Researcher: An arginine sits among acidic residues on a helix of our target, an ATP cone domain-containing protein from Clostridiaceae. The binder is a nanobody, numbered sequentially rather than by an antibody scheme.

Target: MKVIKRDGRTQEFDISKIMVSIERSSDDAGNPMTSSDILNVSEDIKNKIWKDFKNKVGYNDIRNIVIEELTNAGFESVSKAYESQ

Starting nanobody: QVQLVESGGGLVQAGGSLRLSCAASGSIRSILSMGWYRQAPGKQREVVATSSIDEPPRYADSVKGRFTISRDNDKNTVDLQMNNLKPEDTADYYCRALVQLSSGSFGLYWGQGTQVTVSS

The two are predicted to dock like this:
């Protein structure tokens, strides 16, 4: 899976970057997700990306999926912190 | 399995300095982030400082300019230099790491904590 960045460059999909961003957003929200919460939501995001995209996914598509999955998992404050990045 | 061991806590007078250290050991392929969190009695655990891949260090507003996080990727350690300590910095300080294991799986690990007490 390739990621199309805002500037048009491509890179390999790396779930670790998404996990770091979620961890940071949870910290910023003042109600940190548990270890299991971060790992489970990250797996759900990866599965959604592989389900909805074949070879390439845009930065904005990833961003929207992260926001949606955090919100659906009950982490609205973390989703809002992530969105403000 | 990964183990985090904190050290460097103690009793210090206001205005003093302490340096905390955290060492990660185990089946580690890479460390994605390491950071310091603190919990005062009756309060929720809060982020103090974090060091993550591809990002500059981040600090809570209450510690900016007084605390410095530094990371040694060769030793898998993260340190927190705490200067100009205040009584409100009194807390249990915990190390946390987001790790990719040698297996390729990911895990979040906490240390057992080290107590910092700042007397006025």

Modeller: That arginine is the target's R24, beside E23, D27 and D28. All structures and outcomes here come from prediction, with no assay behind them. Each candidate is compared with the template, the best design so far.

Researcher: Take L32F in CDR1 and L108H in CDR3. L32 rests on target S16, and L108 on target S35 and I38. Does the binder become less sticky?

Modeller: No, it is predicted to be about equally sticky, so the template stays. F32 adds target M19, while H108 hydrogen-bonds to target E23 and S35 and trades I38 for L39. The gains and losses may cancel.

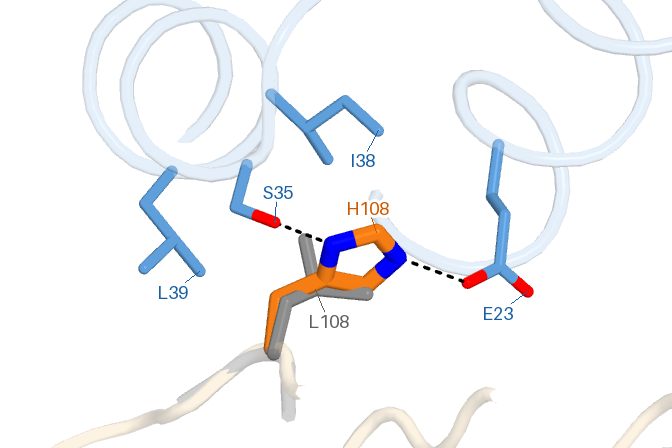
L108H beside target E23, S35, I38 and L39, with the old side chain gray, the new one orange and target residues blue. Throughout, dashed lines are the polar contacts of just the one model drawn; the text follows the consensus of the predictions, so the two can differ.

Researcher: S52W and D54Y alter CDR2, where S52 grazes target V20 and D54 grazes target K17. Does this bind less or more avidly?

Modeller: Less avidly, by prediction. W52 lies against target V20 and R24, while Y54 contacts target K17 and V20 and hydrogen-bonds to D14 and S16. The added contacts don't explain the drop, though two large rings might crowd the loop.

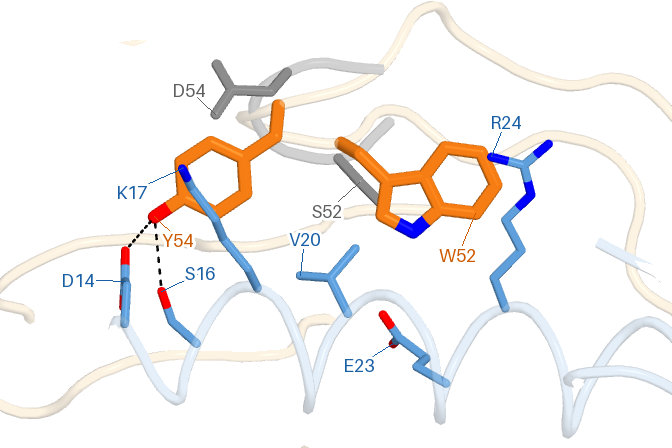
S52W and D54Y with target D14, S16, K17, V20 and R24.

Researcher: I only have budget for improvements. Does R58Q with R96N qualify? R58, in CDR2, lies against target R24 and salt-bridges D28; R96, in CDR3, salt-bridges target E23 and D27.

Modeller: It doesn't; predicted binding falls sharply, and no reliable complex emerges. Removing both positive charges probably leaves the target's acidic patch poorly matched.

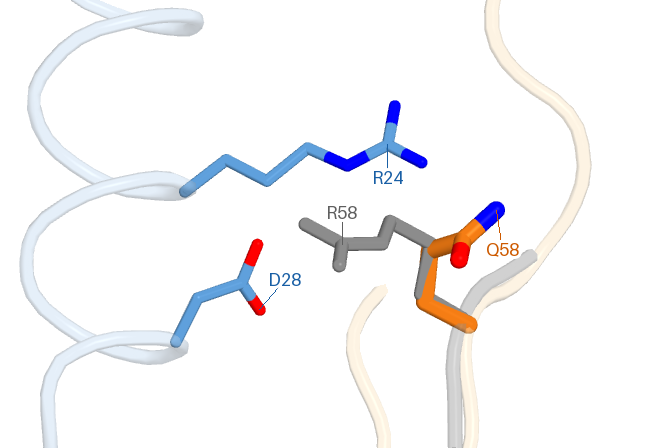
R58Q near target R24 and D28.

Researcher: S33, in CDR1, hydrogen-bonds to target E23, which R96 also engages. Do S33N and R96L make it less sticky?

Modeller: Yes, far less in the prediction, and the binder's placement is uncertain. Leucine cannot form salt bridges, so I suspect R96L, although the edits come together.

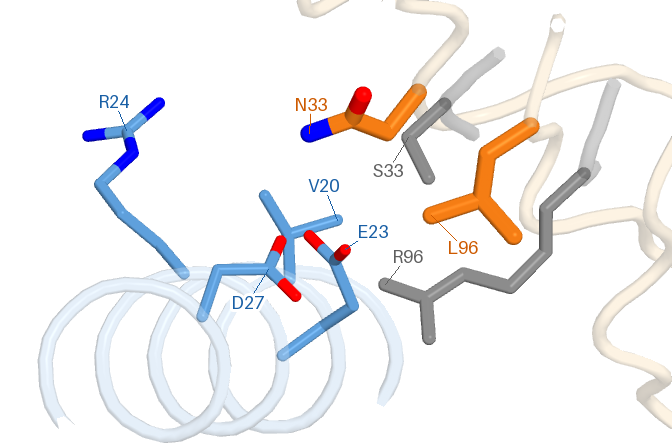
S33N and R96L near target V20, E23, R24 and D27.

Researcher: R96G replaces that same salt-bridging arginine, and G107R changes a CDR3 glycine that brushes target L39. Less or more avid?

Modeller: Much less avid, as modelled. G96 makes no lasting contact and R107 only skims target S35, despite a few gains elsewhere. The positive charge apparently cannot simply move to 107.

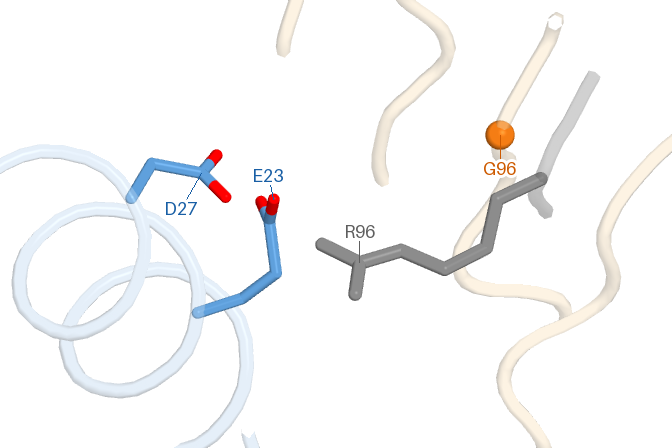
R96G with target E23 and D27.

Researcher: Do I28F and D54G earn a place in the budget? I28, in CDR1, has no consistent contact, and D54 just reaches target K17.

Modeller: No, computed binding drops steeply. Neither new residue keeps a hold on the target, so contacts explain little. Altered loop shape is one possibility.

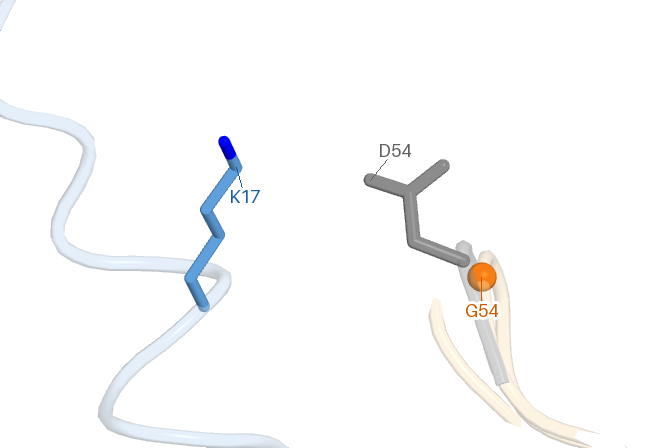
D54G near target K17.

Researcher: With L32Y and R58W, is it less sticky? L32 touches target S16, and R58 meets target R24 and D28.

Modeller: Yes, it is expected to be far less sticky, with no dependable docking arrangement. Phenylalanine at 32 was tolerated alongside L108H, which casts some suspicion on the bulky tryptophan, but neither edit is isolated.

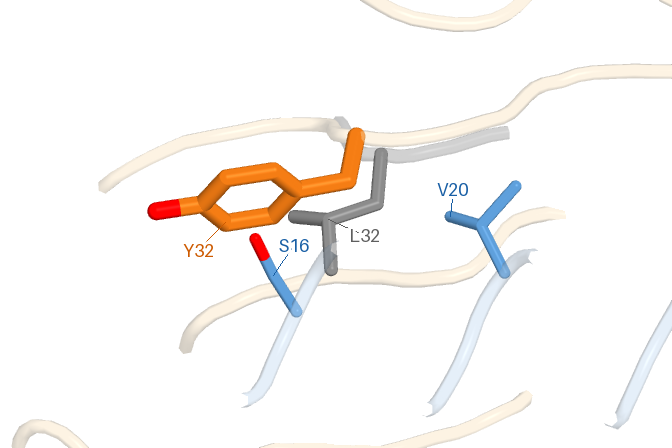
L32Y near target S16 and V20.

Researcher: E55F and R58K are both in CDR2. E55 salt-bridges target R24, and R58 sits by that like charge while pairing with target D28. Less or more avid?

Modeller: More avid, the prediction says, and this becomes the template. F55 packs against target V20 and R24, K58 keeps the arginine's contacts, and binder L32 and I53 also reach V20. Covering the valine and the arginine's hydrocarbon stem may be worth more than an exposed salt bridge.

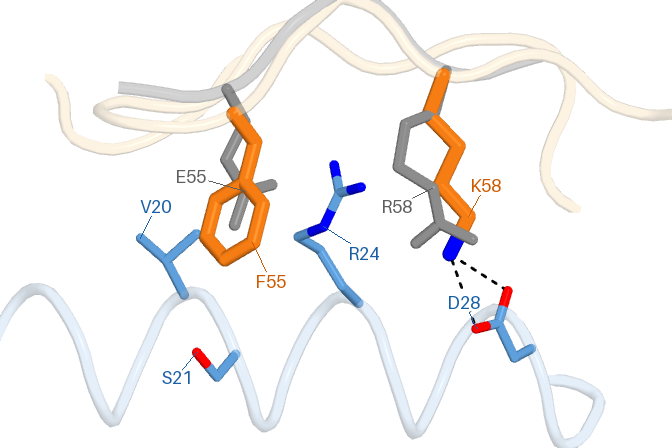
E55F and R58K with target V20, S21, R24 and D28.

Researcher: Would L32P with L108F qualify for the budget? L32 now touches target S16 and V20, and L108 only target S35.

Modeller: It qualifies; predicted binding rises, and both edits enter the template. P32 keeps only S16, but F108 spans target E23, S35, I38 and L39. Binder R96 gives up its bridge to target D27 and hydrogen-bonds to S35. The ring plausibly fills this partly hydrophobic surface better, though proline may help by stiffening CDR1.

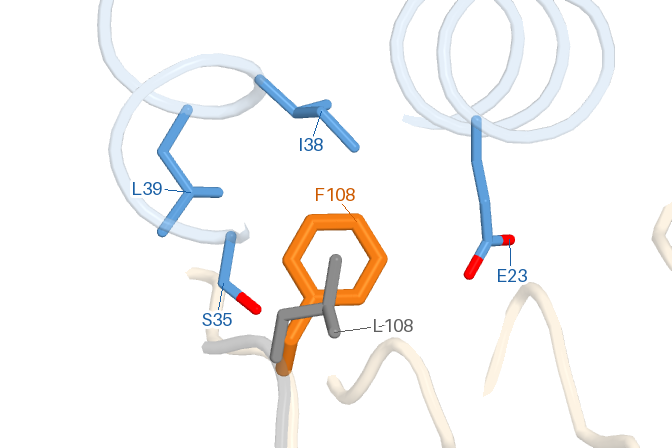
L108F with target E23, S35, I38 and L39.

Researcher: S30, in CDR1, has no stable contact, and S52 now rests on target V20. Do S30R and S52A leave it less sticky?

Modeller: No, it is modelled as stickier, and both are carried forward. R30 salt-bridges target D14 and hydrogen-bonds to S16, while A52 stays on V20. Binder T50 gains hydrogen bonds to target R24, though S33 loses its bond to E23. The new charge pair and a nonpolar neighbour for the valine could both contribute.

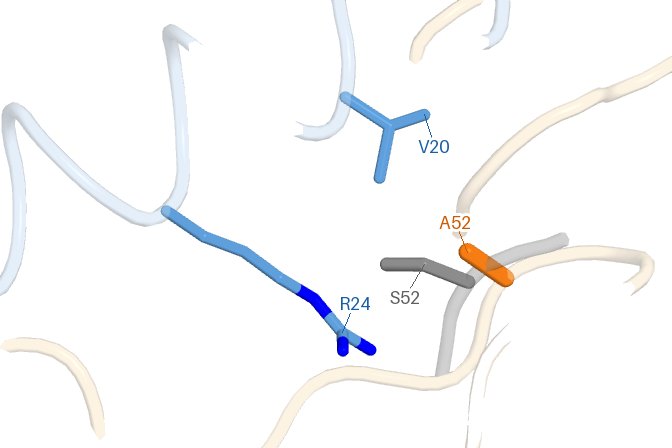
S52A with target V20 and R24.

Researcher: What about A52E and P56R in CDR2? A52 contacts target V20, and P56 has a backbone hydrogen bond with target R24. Less or more avid?

Modeller: Less avid, by prediction. E52 salt-bridges R24 and R56 keeps the backbone bond, but binder T50 loses its bonds to R24 and D54 its packing on target K17. The new bridge may come at the expense of a better arrangement.

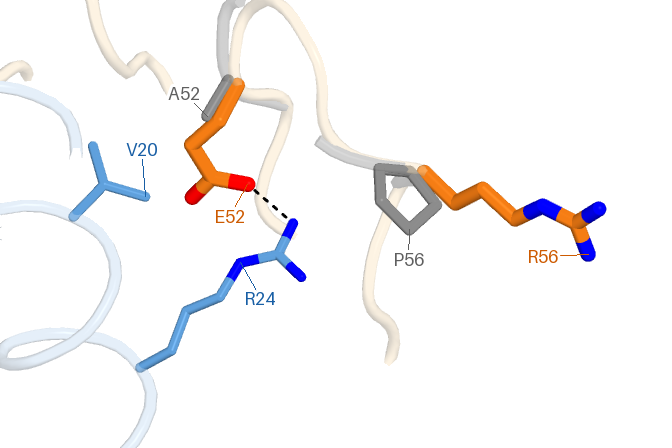
A52E and P56R with target V20 and R24.

Researcher: Are R30L and F106T worth the budget? R30 engages target D14 and S16, while F106, in CDR3, covers target I15, S16 and M19.

Modeller: No, expected binding goes down. L30 loses touch with the target, and T106 retains only M19. Both the lost charge pair and the reduced hydrophobic cover are likely costs.

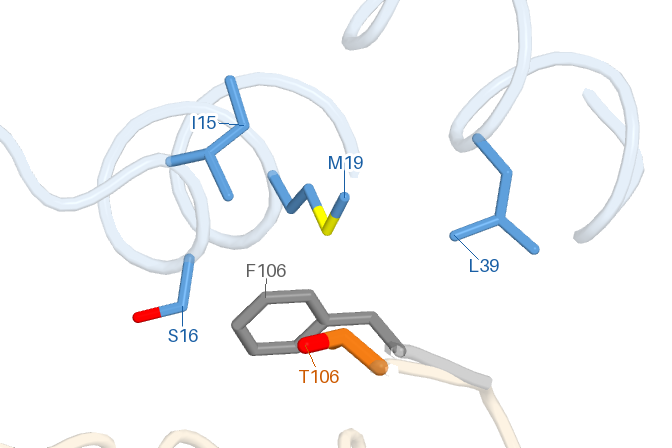
F106T with target I15, S16, M19 and L39.

Researcher: In CDR2, T50 hydrogen-bonds to target R24 and S51 grazes it. Do T50W and S51K make it less sticky?

Modeller: Yes, less sticky in the model. W50 leans on target E23 instead, and K51 finds no regular partner. Losing the hydrogen bonds to R24 is a likely cause.

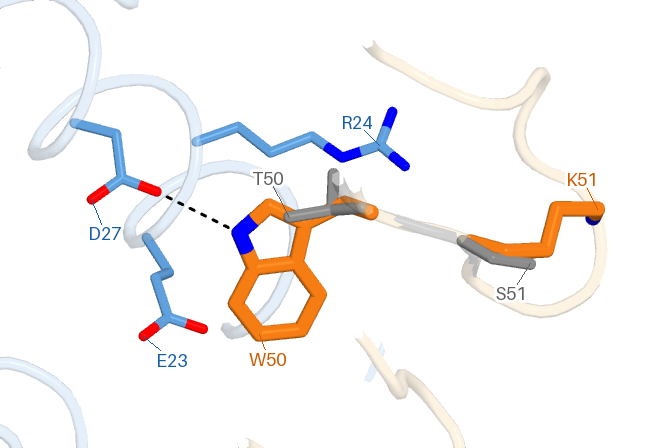
T50W and S51K with target E23, R24 and D27.

Researcher: P56A and K58A replace the proline whose backbone bonds to target R24 and the lysine that meets target R24 and D28. Less or more avid?

Modeller: About equally avid, as predicted, so the template is unchanged. A56 preserves the backbone bond, while A58 hardly reaches R24. The bridge to D28 appears dispensable in this template.

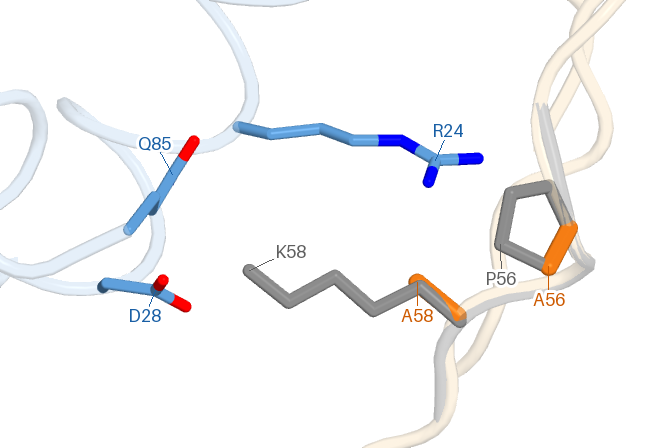
P56A and K58A with target R24, D28 and Q85.

Researcher: Does K58T with F108P merit funding? K58 pairs with target D28, and F108 covers target E23, S35, I38 and L39.

Modeller: It doesn't; computed binding falls a long way. T58 contacts only target R24, and P108 only S35. Since losing the lysine was just tolerated, F108P is the likelier cause, through lost packing or a distorted loop.

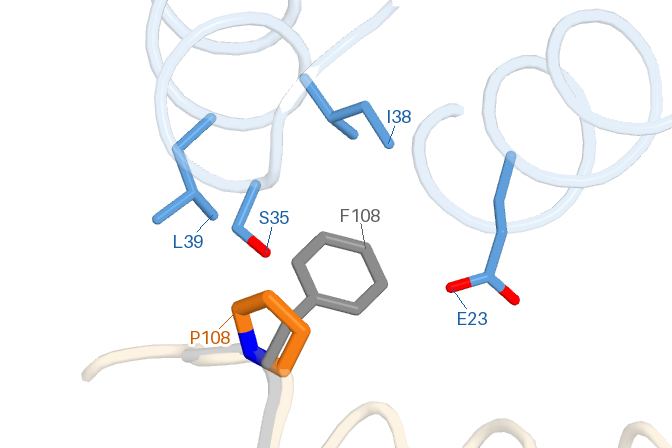
F108P with target E23, S35, I38 and L39.

Researcher: S33 now skims target V20 and E23, and S51 skims target R24. Are we less sticky with S33N and S51Y?

Modeller: No, predicted stickiness is about the same, and the template stays. N33 contacts V20 and hydrogen-bonds to E23, while Y51 remains peripheral. This tolerance points toward R96L in the earlier pairing with S33N, although the template differs.

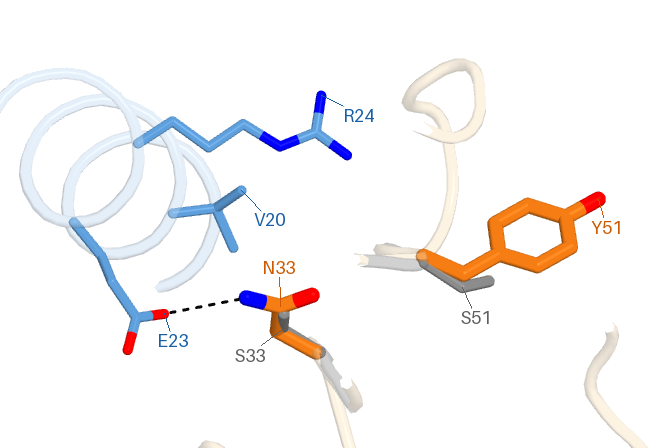
S33N and S51Y with target V20, E23 and R24.

Researcher: Which design is best overall?

Modeller: The one carrying S30R, L32P, S52A, E55F, R58K and L108F. It is predicted to bind far better than the start, with a confidently modelled interface.

Final nanobody: QVQLVESGGGLVQAGGSLRLSCAASGSIRRIPSMGWYRQAPGKQREVVATSAIDFPPKYADSVKGRFTISRDNDKNTVDLQMNNLKPEDTADYYCRALVQLSSGSFGFYWGQGTQVTVSS

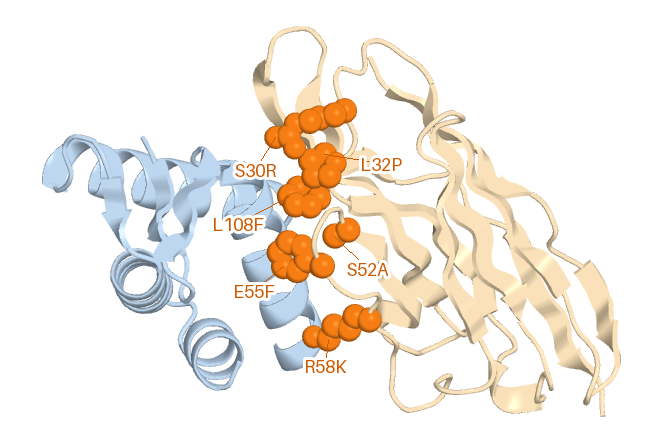
The final complex, with the target pale blue, the binder pale orange and side chains that differ from the start as orange spheres.

Researcher: What does this target want from a binder?

Modeller: The predictions favor arginine at binder position 96, facing target E23; every candidate replacing it fares far worse. They also favor phenylalanines at 55 over target V20 and R24, at 106 over I15 and M19, and at 108 over I38 and L39. Arginine at 30 suits target D14, threonine at 50 supplies hydrogen bonds to target R24, and a small residue at 52 suits V20. Binder positions 33, 56 and 58 tolerate some change.

Because the edits come in pairs, individual credit remains an inference. With that caveat, the predictions argue against bulk at binder 50 or 52, replacing D54, shrinking the rings at 106 or 108, and adding a salt bridge that disrupts the hydrogen bonds around target R24.